The target is glucose 1-dehydrogenase (NAD(P)(+)) from Chloroflexota.

Target sequence: MTRLAGRVALITGAGRGIGRGIALGYAREGANLVLVSRTASELEEVAAEARAAGVEALVAAADVRDEAAVQGAVQAAREQFGRIDVLVNAAGIPMVSPTAELPLESWRRAIDVNLTGTFLFCQAAGRIMIEQGRGAIINIGSIHSFQGIPQRAAYAASKGGVLQFTRSLAVEWAPLGVRVNMIAPGWIRTPLQDDLVAQGKLDRAPIIARTPARRMGEVSDIVGPAIFLASDEAAFIVGEMLVVDGGWGVYGFL

Starting binder sequence: SGWELDEQIEEVMDFLRGGDADDAIIYLKGLPLTDSDIDAIMKQVRKRIDPDKAKKVLDELEKMK

The predicted pose of the binder on its target:
């Protein structure tokens, strides 16, 4: 399929997880990539797979908290491709602690990576998209953007911030030709979780039992929605939170 | 719980990749970790982080047991 043919997509958190999955899905749909994370070797692996799929890929190692590095990554994209059509903000970190014991610097880190980093890339790439009169931004939020969860107050605050930031930016930039939306993933399977299950330290059964779709989510469940929101098929979708959680958030029973 | 441990491990990895070992230690000291939790965290740090970057956090985790 070629739903994104010739587009240039900048993806943060692109070295692993959801960001990696979206990057490779975008490459299969014909997008050229700008891959951002702190770990250059992981990005080079993703770039090699993208190039094997027939697209160009630029590795731009950067910490999303570093304004100069963010500006440098966006400038490198502009120099190589002349445009940025899609931004995906998938860089993020968990933050779990009893709230009464959470160090301030841990709180700040969750805000800085998840919220400030989203702002910095939206600002830098958004300037280019506004000049073009065209762009699509997909921010990766969470079901915890709108639901509470014990011991993750800093994480939830950061992802709730991304939700309202997304809505505010969307209404500001829609008349300028830039669409801004969010994907809110539910409980997504990871290799670390697999390891913890094998060790008897984690049990997925309660999550699966409460999820109407009766399974954990996979990274591939997020890729299709991310392609759709970036495509012209989503032209009238502005400021939307697309929840991809197997029904978790709408289920109100025991 | 295992869900807390999963996320605590990923946060420690993020601190260490950023060179923030002191912040990782402060974070870890605020957690109600069992010895089993500490062992699981140390296993992942040894597996995923350069030994030079890992040494300070591993030494502190051992002290916390």
């Amino acid at each position: 399929m070629t739903r994104l043919a010739g587009r240039v997509a900048l993806i943060t958190g692109a070295g692993r997880g959801i960001g990696r999955g979206i990057a490779l899905g975008y490459a299969r749909e014909g997008a050229n990539l700008v891959l951002v994370s702190r770990t250059a070797s992981e990005l080079e692996e993703v770039a090699a797979e993208a190039r094997a799929a027939g697209v160009e890929a630029l590795v731009a190692a950067a910490d999303v908290r570093d304004e100069a590095a963010v500006q440098g990554a966006v400038q490198a994209a502009r120099e190589q491709f002349g445009r940025i059509d899609v931004l995906v903000n998938a860089a993020g970190i968990p933050m779990v602690s009893p709230t009464a014991e959470l160090p301030l610097e841990s709180w700040r880190r969750a805000i800085d990576v998840n919220l400030t980093g989203t702002f910095l890339f939206c600002q830098a790439a958004g300037r280019i998209m506004i000049e073009q009169g065209r762009g699509a931004i997909i921010n990766i939020g969470s079901i915890h953007s709108f639901q509470g969860i014990p011991q993750r107050a800093a994480y939830a605050a950061s992802k709730g911030g991304v939700l309202q930031f997304t809505r505010s930016l969307a209404v500001e930039w829609a008349p300028l030709g830039v669409r801004v939306n969010m994907i809110a993933p539910g409980w997504i399977r990871t290799p670390l979780q697999d390891d913890l299950v094998a060790q008897g330290k984690l049990d997925r059964a309660p999550i699966i039992a409460r999820t109407p779709a009766r399974r954990m989510g996979e990274v591939s469940d997020i890729v299709g929605p991310a392609i759709f929101l970036a495509s012209d098929e989503a032209a009238f979708i502005v400021g939307e939170m697309l929840v991809v959680d197997g029904g978790w958030g709408v289920y109100g029973f025991l | 719980s295992g869900w807390e441990l999963d996320e605590q491990i990923e946060e420690v990895m993020d601190f260490l990749r950023g060179g923030d070992a002191d912040d990782a230690i402060i974070y870890l000291k605020g957690l109600p970790l069992t010895d089993s939790d500490i062992d699981a965290i140390m296993k992942q740090v040894r597996k995923r982080i350069d030994p030079d970057k890992a040494k300070k956090v591993l030494d502190e985790l051992e002290k916390m047991k």

Every structure and binding outcome here is a prediction, with no affinity measurements behind it.

## Round 1

What happens when the binder changes F to W at position 15 and G to S at position 30? F15 rests against target R109, while G30 only grazes target S97 and E101.

Predicted affinity stays about the same, so the starting design remains the template for further substitutions. W15 contacts target S106 and R109, and S30 meets target P103, with no evident net benefit.

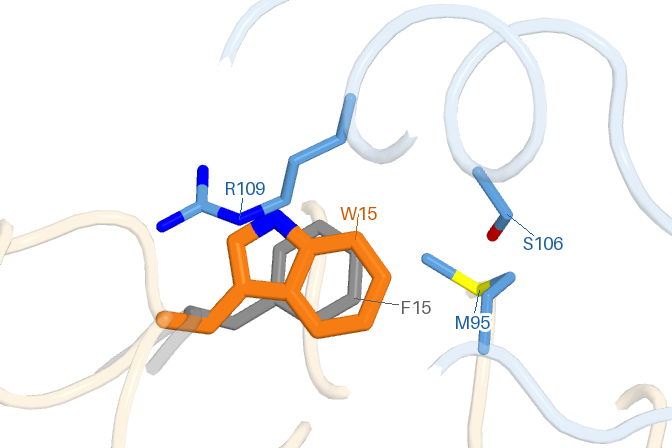
F to W at binder position 15, with the old side chain gray, the new one orange and target M95, S106 and R109 blue. Dashes in these pictures mark polar contacts in a single prediction; the description keeps to bonds found in a majority of the models.

## Round 2

How does the binder fare with E to I at position 4 and F to R at position 15? E4 touches target V96 and hydrogen-bonds to Q151, and F15 leans on target R109.

The pair is expected to reduce affinity and is dropped. I4 keeps V96 but loses the hydrogen bond. R15 forms a salt bridge with target E105, yet sits beside the similarly positive R109, which loses its bridge to binder D20. Either substitution could be responsible.

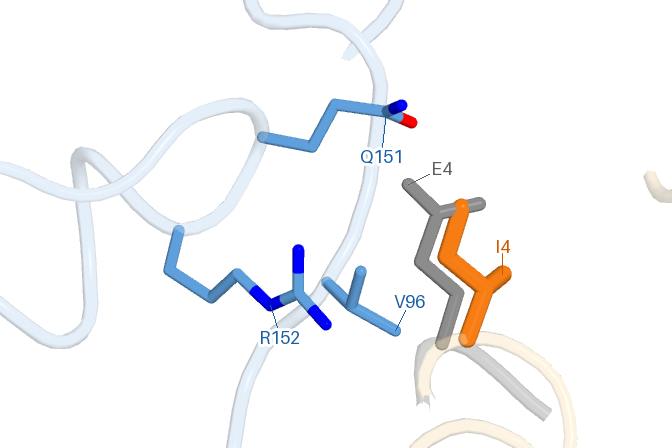
E to I at binder position 4, with target V96, Q151 and R152.

## Round 3

What if the ring against target R109 gives way to a smaller group, F to V at binder position 15?

Reduced affinity is expected, so F15 stays. V15 hardly reaches target R38 and R109, and the binder shifts, rearranging contacts along its first helix. Valine is probably too short to support R109.

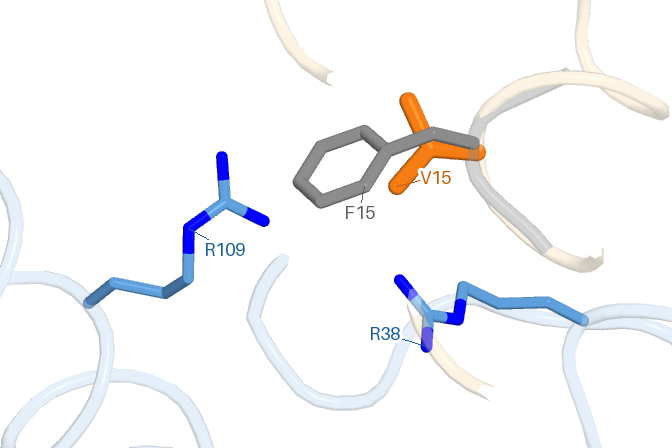
F to V at binder position 15, with target R38 and R109 and the old binder overlaid on the new pose.

## Round 4

Binder Y27 lies against target M95 and hydrogen-bonds to the backbone of V96. What follows from Y to Q at position 27?

This substitution is expected to reduce affinity sharply and is discarded. No reliable bound arrangement emerges, so the new contacts are unknown. The rigid ring may be needed both to cover M95 and to position the hydrogen bond.

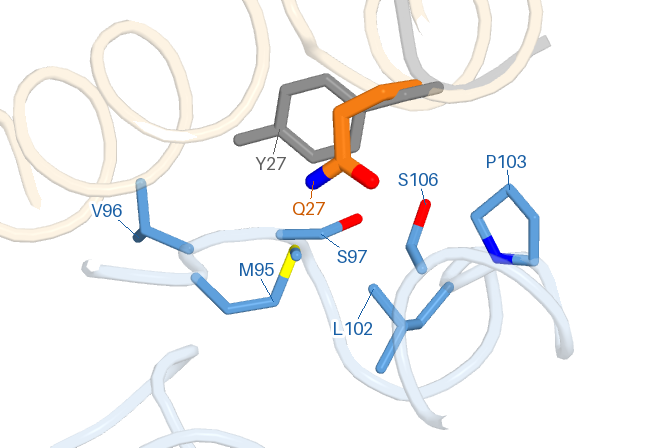
Y to Q at binder position 27, overlaid on the earlier design's pose, with target M95, V96, S97 and P103.

## Round 5

Binder L5 touches target K201. Does L to V at position 5 matter?

It is expected to reduce affinity, and the template keeps leucine. V5 makes no consistent target contact, suggesting that leucine's extra length is needed to reach the lysine.

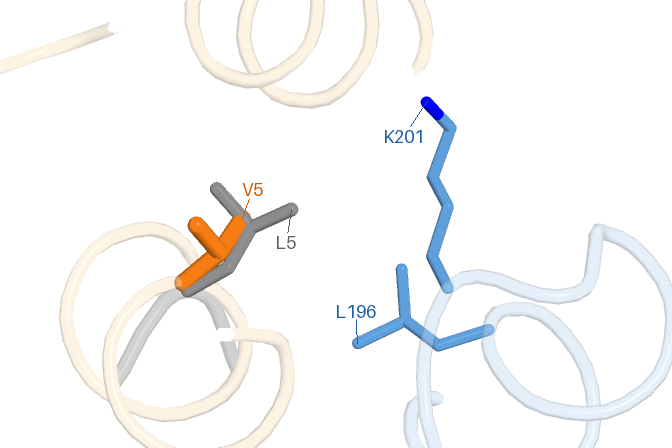
L to V at binder position 5, with target L196 and K201.

## Round 6

What about F to Y at binder position 15, together with G to S at position 30? F15 contacts target R109, and G30 brushes target S97 and E101.

Together they are expected to enhance affinity, and both enter the template. Y15 keeps R109 and hydrogen-bonds to target E105 and S106, while S30 meets target P103. This variant differs from round 1 only at position 15, so tyrosine outperforms tryptophan, probably through its hydroxyl. The effect of S30 alone is unknown.

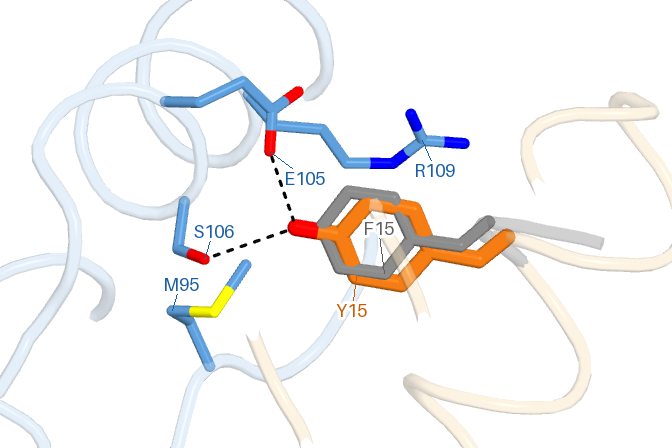
F to Y at binder position 15, with target M95, E105, S106 and R109.

## Round 7

Binder D6 sits against target L196. What does D to Y at position 6 do?

Enhanced affinity is expected, and Y6 is carried forward. It hydrogen-bonds to target T190 and lies across L192, Q193 and L196. An aromatic ring likely suits these leucines better than a charged carboxylate does. Among other adjustments, binder E4 gains a salt bridge with target R152.

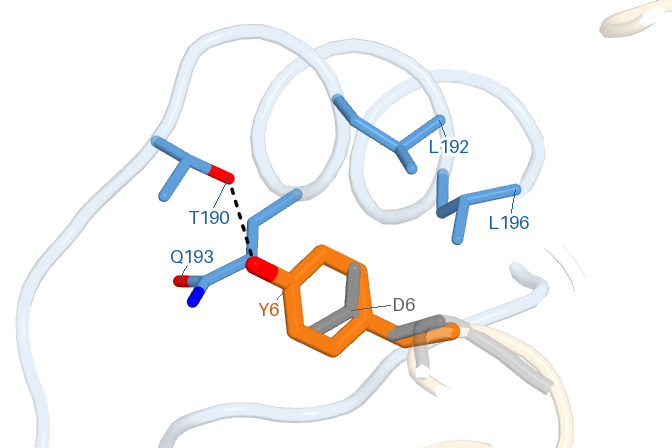
D to Y at binder position 6, with target T190, L192, Q193 and L196.

## Round 8

Binder E11 touches target P94 and M95 and forms a salt bridge with R109. How does E to A at position 11 turn out?

The substitution is expected to enhance affinity and joins the template. A11 only skims P94, while binder Y15 gains contact with M95. The contacts do not clearly explain the gain. Alanine may relieve crowding or stabilize the helix, and the bridge may be dispensable because binder D14 and D20 also pair with R109.

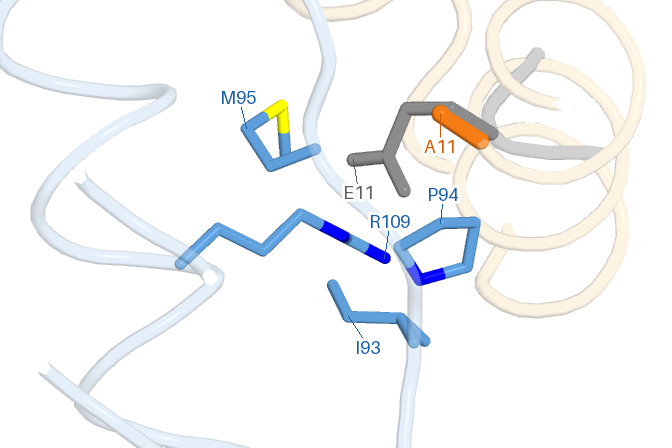
E to A at binder position 11, with target I93, P94, M95 and R109.

## Round 9

Binder E4 now contacts target V96 and forms a salt bridge with R152. What comes of E to W at position 4?

The change is expected to reduce affinity, so E4 remains. W4 spreads over target V96, P150 and Q151, but the added surface apparently fails to repay the lost charge pair.

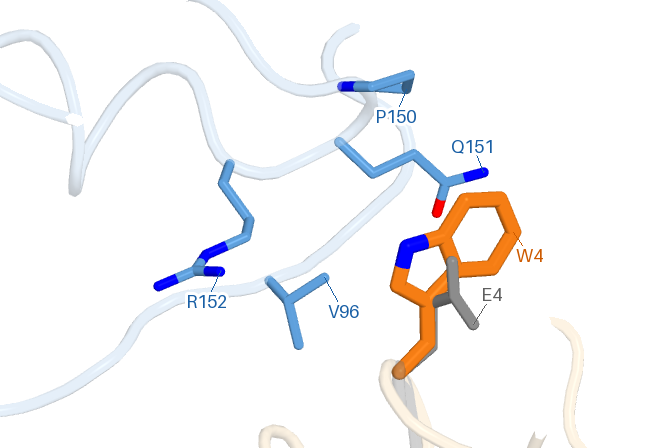
E to W at binder position 4, with target V96, P150, Q151 and R152.

## Round 10

What is the effect of Y to M at binder position 27? The tyrosine covers target M95 and V96 and hydrogen-bonds to the V96 backbone.

A reduction in affinity is expected, and Y27 stays. M27 makes only glancing contact with target M95, P103 and S106. As with glutamine, a flexible chain seems a poor replacement for the ring and its hydroxyl.

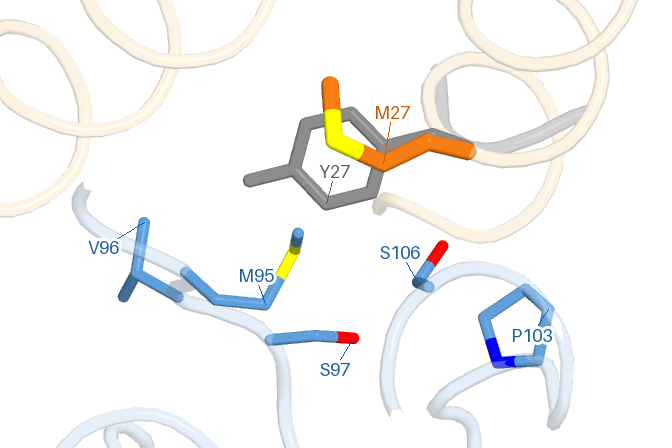
Y to M at binder position 27, with target M95, V96, P103 and S106.

## Round 11

Binder Y15 contacts target M95, E105 and R109, with hydrogen bonds to E105 and S106. How does Y to E at position 15 compare?

Glutamate is expected to reduce affinity and is not kept. E15 forms a salt bridge with R109 but gives up tyrosine's other contacts, which likely matter more.

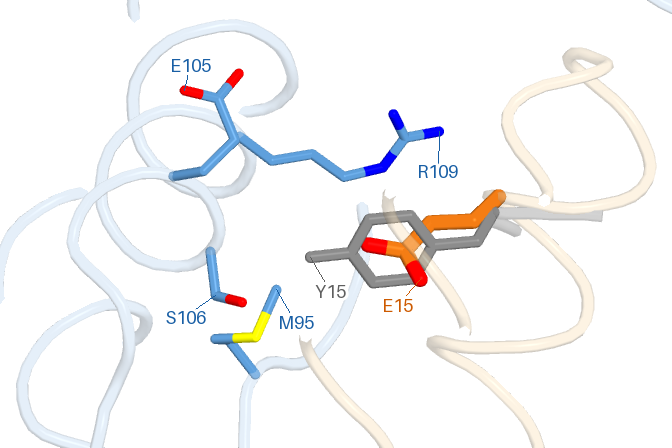
Y to E at binder position 15, with target M95, E105, S106 and R109.

## Round 12

On the binder's third helix, Q44 touches target L192. What does Q to I at position 44 bring?

Little change in affinity is expected, and the template stands. I44 contacts target L192 and D195, and binder D37 gains a salt bridge with target K201. The position seems to accept polar and nonpolar side chains alike.

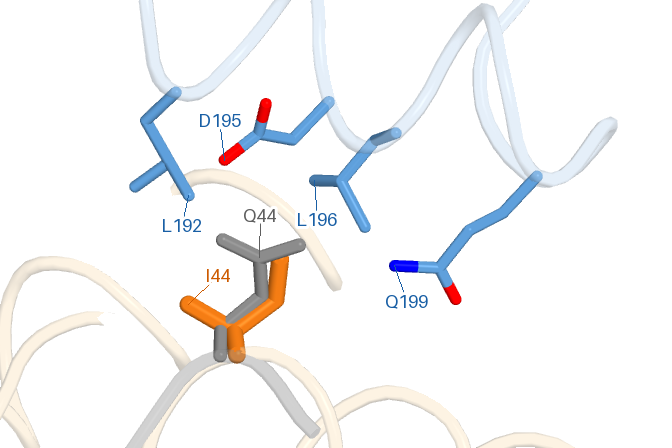
Q to I at binder position 44, with target L192, D195, L196 and Q199.

## Round 13

What if the binder takes Y to H at position 6 and A to H at position 40? Y6 hydrogen-bonds to target T190 and covers L192, Q193 and L196, while A40 scarcely reaches target K201.

The combination is expected to reduce affinity, and neither is retained. H6 keeps the other partners but loses L196, as does binder I9. H40 hydrogen-bonds to target Q199 and touches K201, and binder S1 loses its backbone hydrogen bond to target D203. Uncovering L196 is a plausible cause, though the substitutions cannot be judged separately.

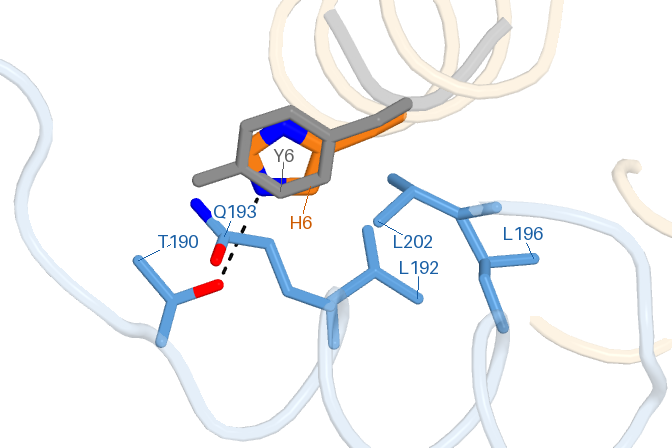
Y to H at binder position 6, with target T190, L192, Q193 and L196.

## Round 14

In a binder loop, L31 rests on target S97. Does L to V at position 31 make a difference?

Affinity is expected to hold roughly steady, so L31 stays. V31 still reaches S97, and binder S30 gains hydrogen bonds to it. Side-chain length appears less important here than at position 5.

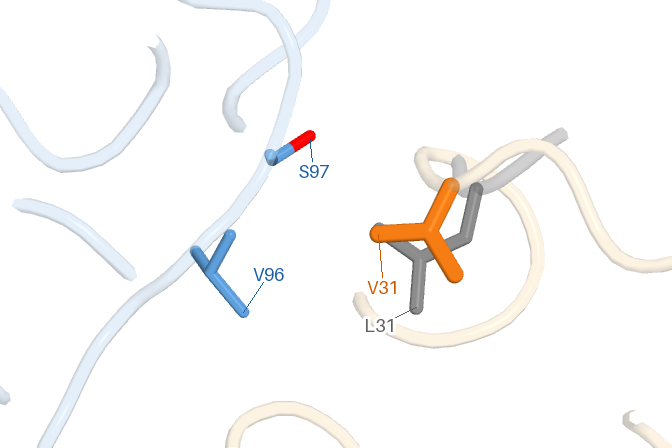
L to V at binder position 31, with target V96 and S97.

## Round 15

Binder K43 leans on target Q199. What results from K to R at position 43?

The prediction is for similar affinity, leaving the template unchanged. R43 only grazes Q199, while binder Y6 gains a hydrogen bond to target Q193. These changes may be minor or may offset each other.

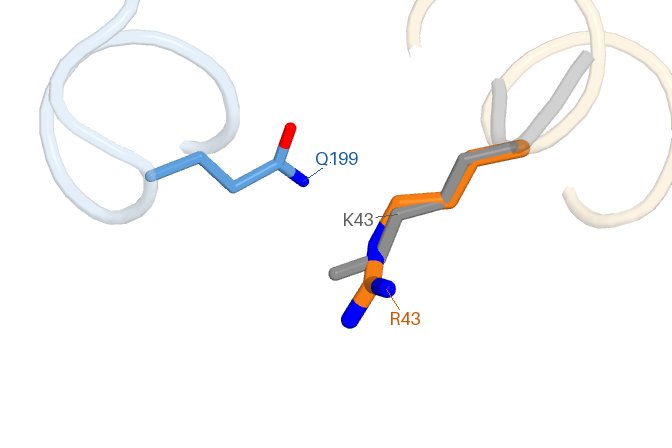
K to R at binder position 43, with target Q199.

## Round 16

How does the binder respond to E to W at position 4 and E to P at position 7? Both glutamates touch target V96 and form salt bridges with R152, and E7 also meets target P94.

This pair is expected to reduce affinity and is set aside. W4 contacts target V96, I149 and P150, and P7 keeps P94 and V96, but the salt bridges vanish. Binder Y6 also loses its hydrogen bond to target T190. W4 is unfavorable alone in round 9, and proline may additionally distort the helix.

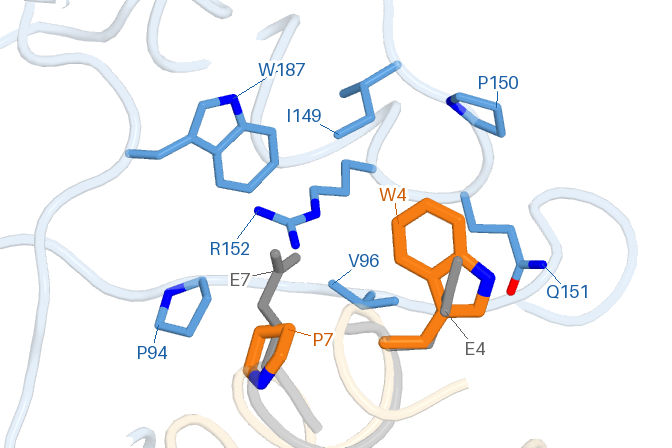
E to W at binder position 4 and E to P at position 7, with target P94, V96, I149, P150 and R152.

## What the predictions favor

The best design is the template from round 8, which carries D to Y at position 6, E to A at position 11, F to Y at position 15 and G to S at position 30. Together, these are expected to enhance affinity greatly over the start.

Final binder sequence: SGWELYEQIEAVMDYLRGGDADDAIIYLKSLPLTDSDIDAIMKQVRKRIDPDKAKKVLDELEKMK

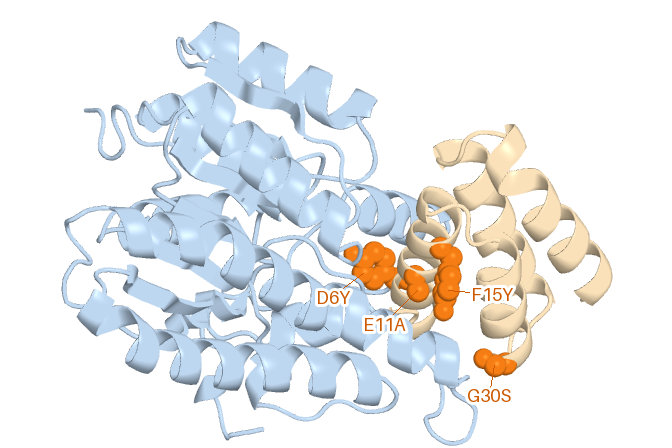
The final complex, with the target pale blue, the binder pale orange and side chains that differ from the start as orange spheres.

The predictions favor binder tyrosines that combine ring contact with hydrogen bonding: Y6 by target T190 and L196, Y15 among target E105, S106 and R109, and Y27 on target M95 and V96. Binder W3, never varied here, nestles against target W187 and its neighbors.

Acidic binder residues meet the target's arginines, with E4 and E7 at R152, and the untested D14 and D20 at R109. Alanine is nevertheless preferred to glutamate at binder position 11, and leucine to valine at position 5, while positions 31, 43 and 44 tolerate the substitutions tried.

The predictions argue against nonaromatic replacements at binder positions 15 and 27, and against trading the salt bridges to target R152 for hydrophobic bulk.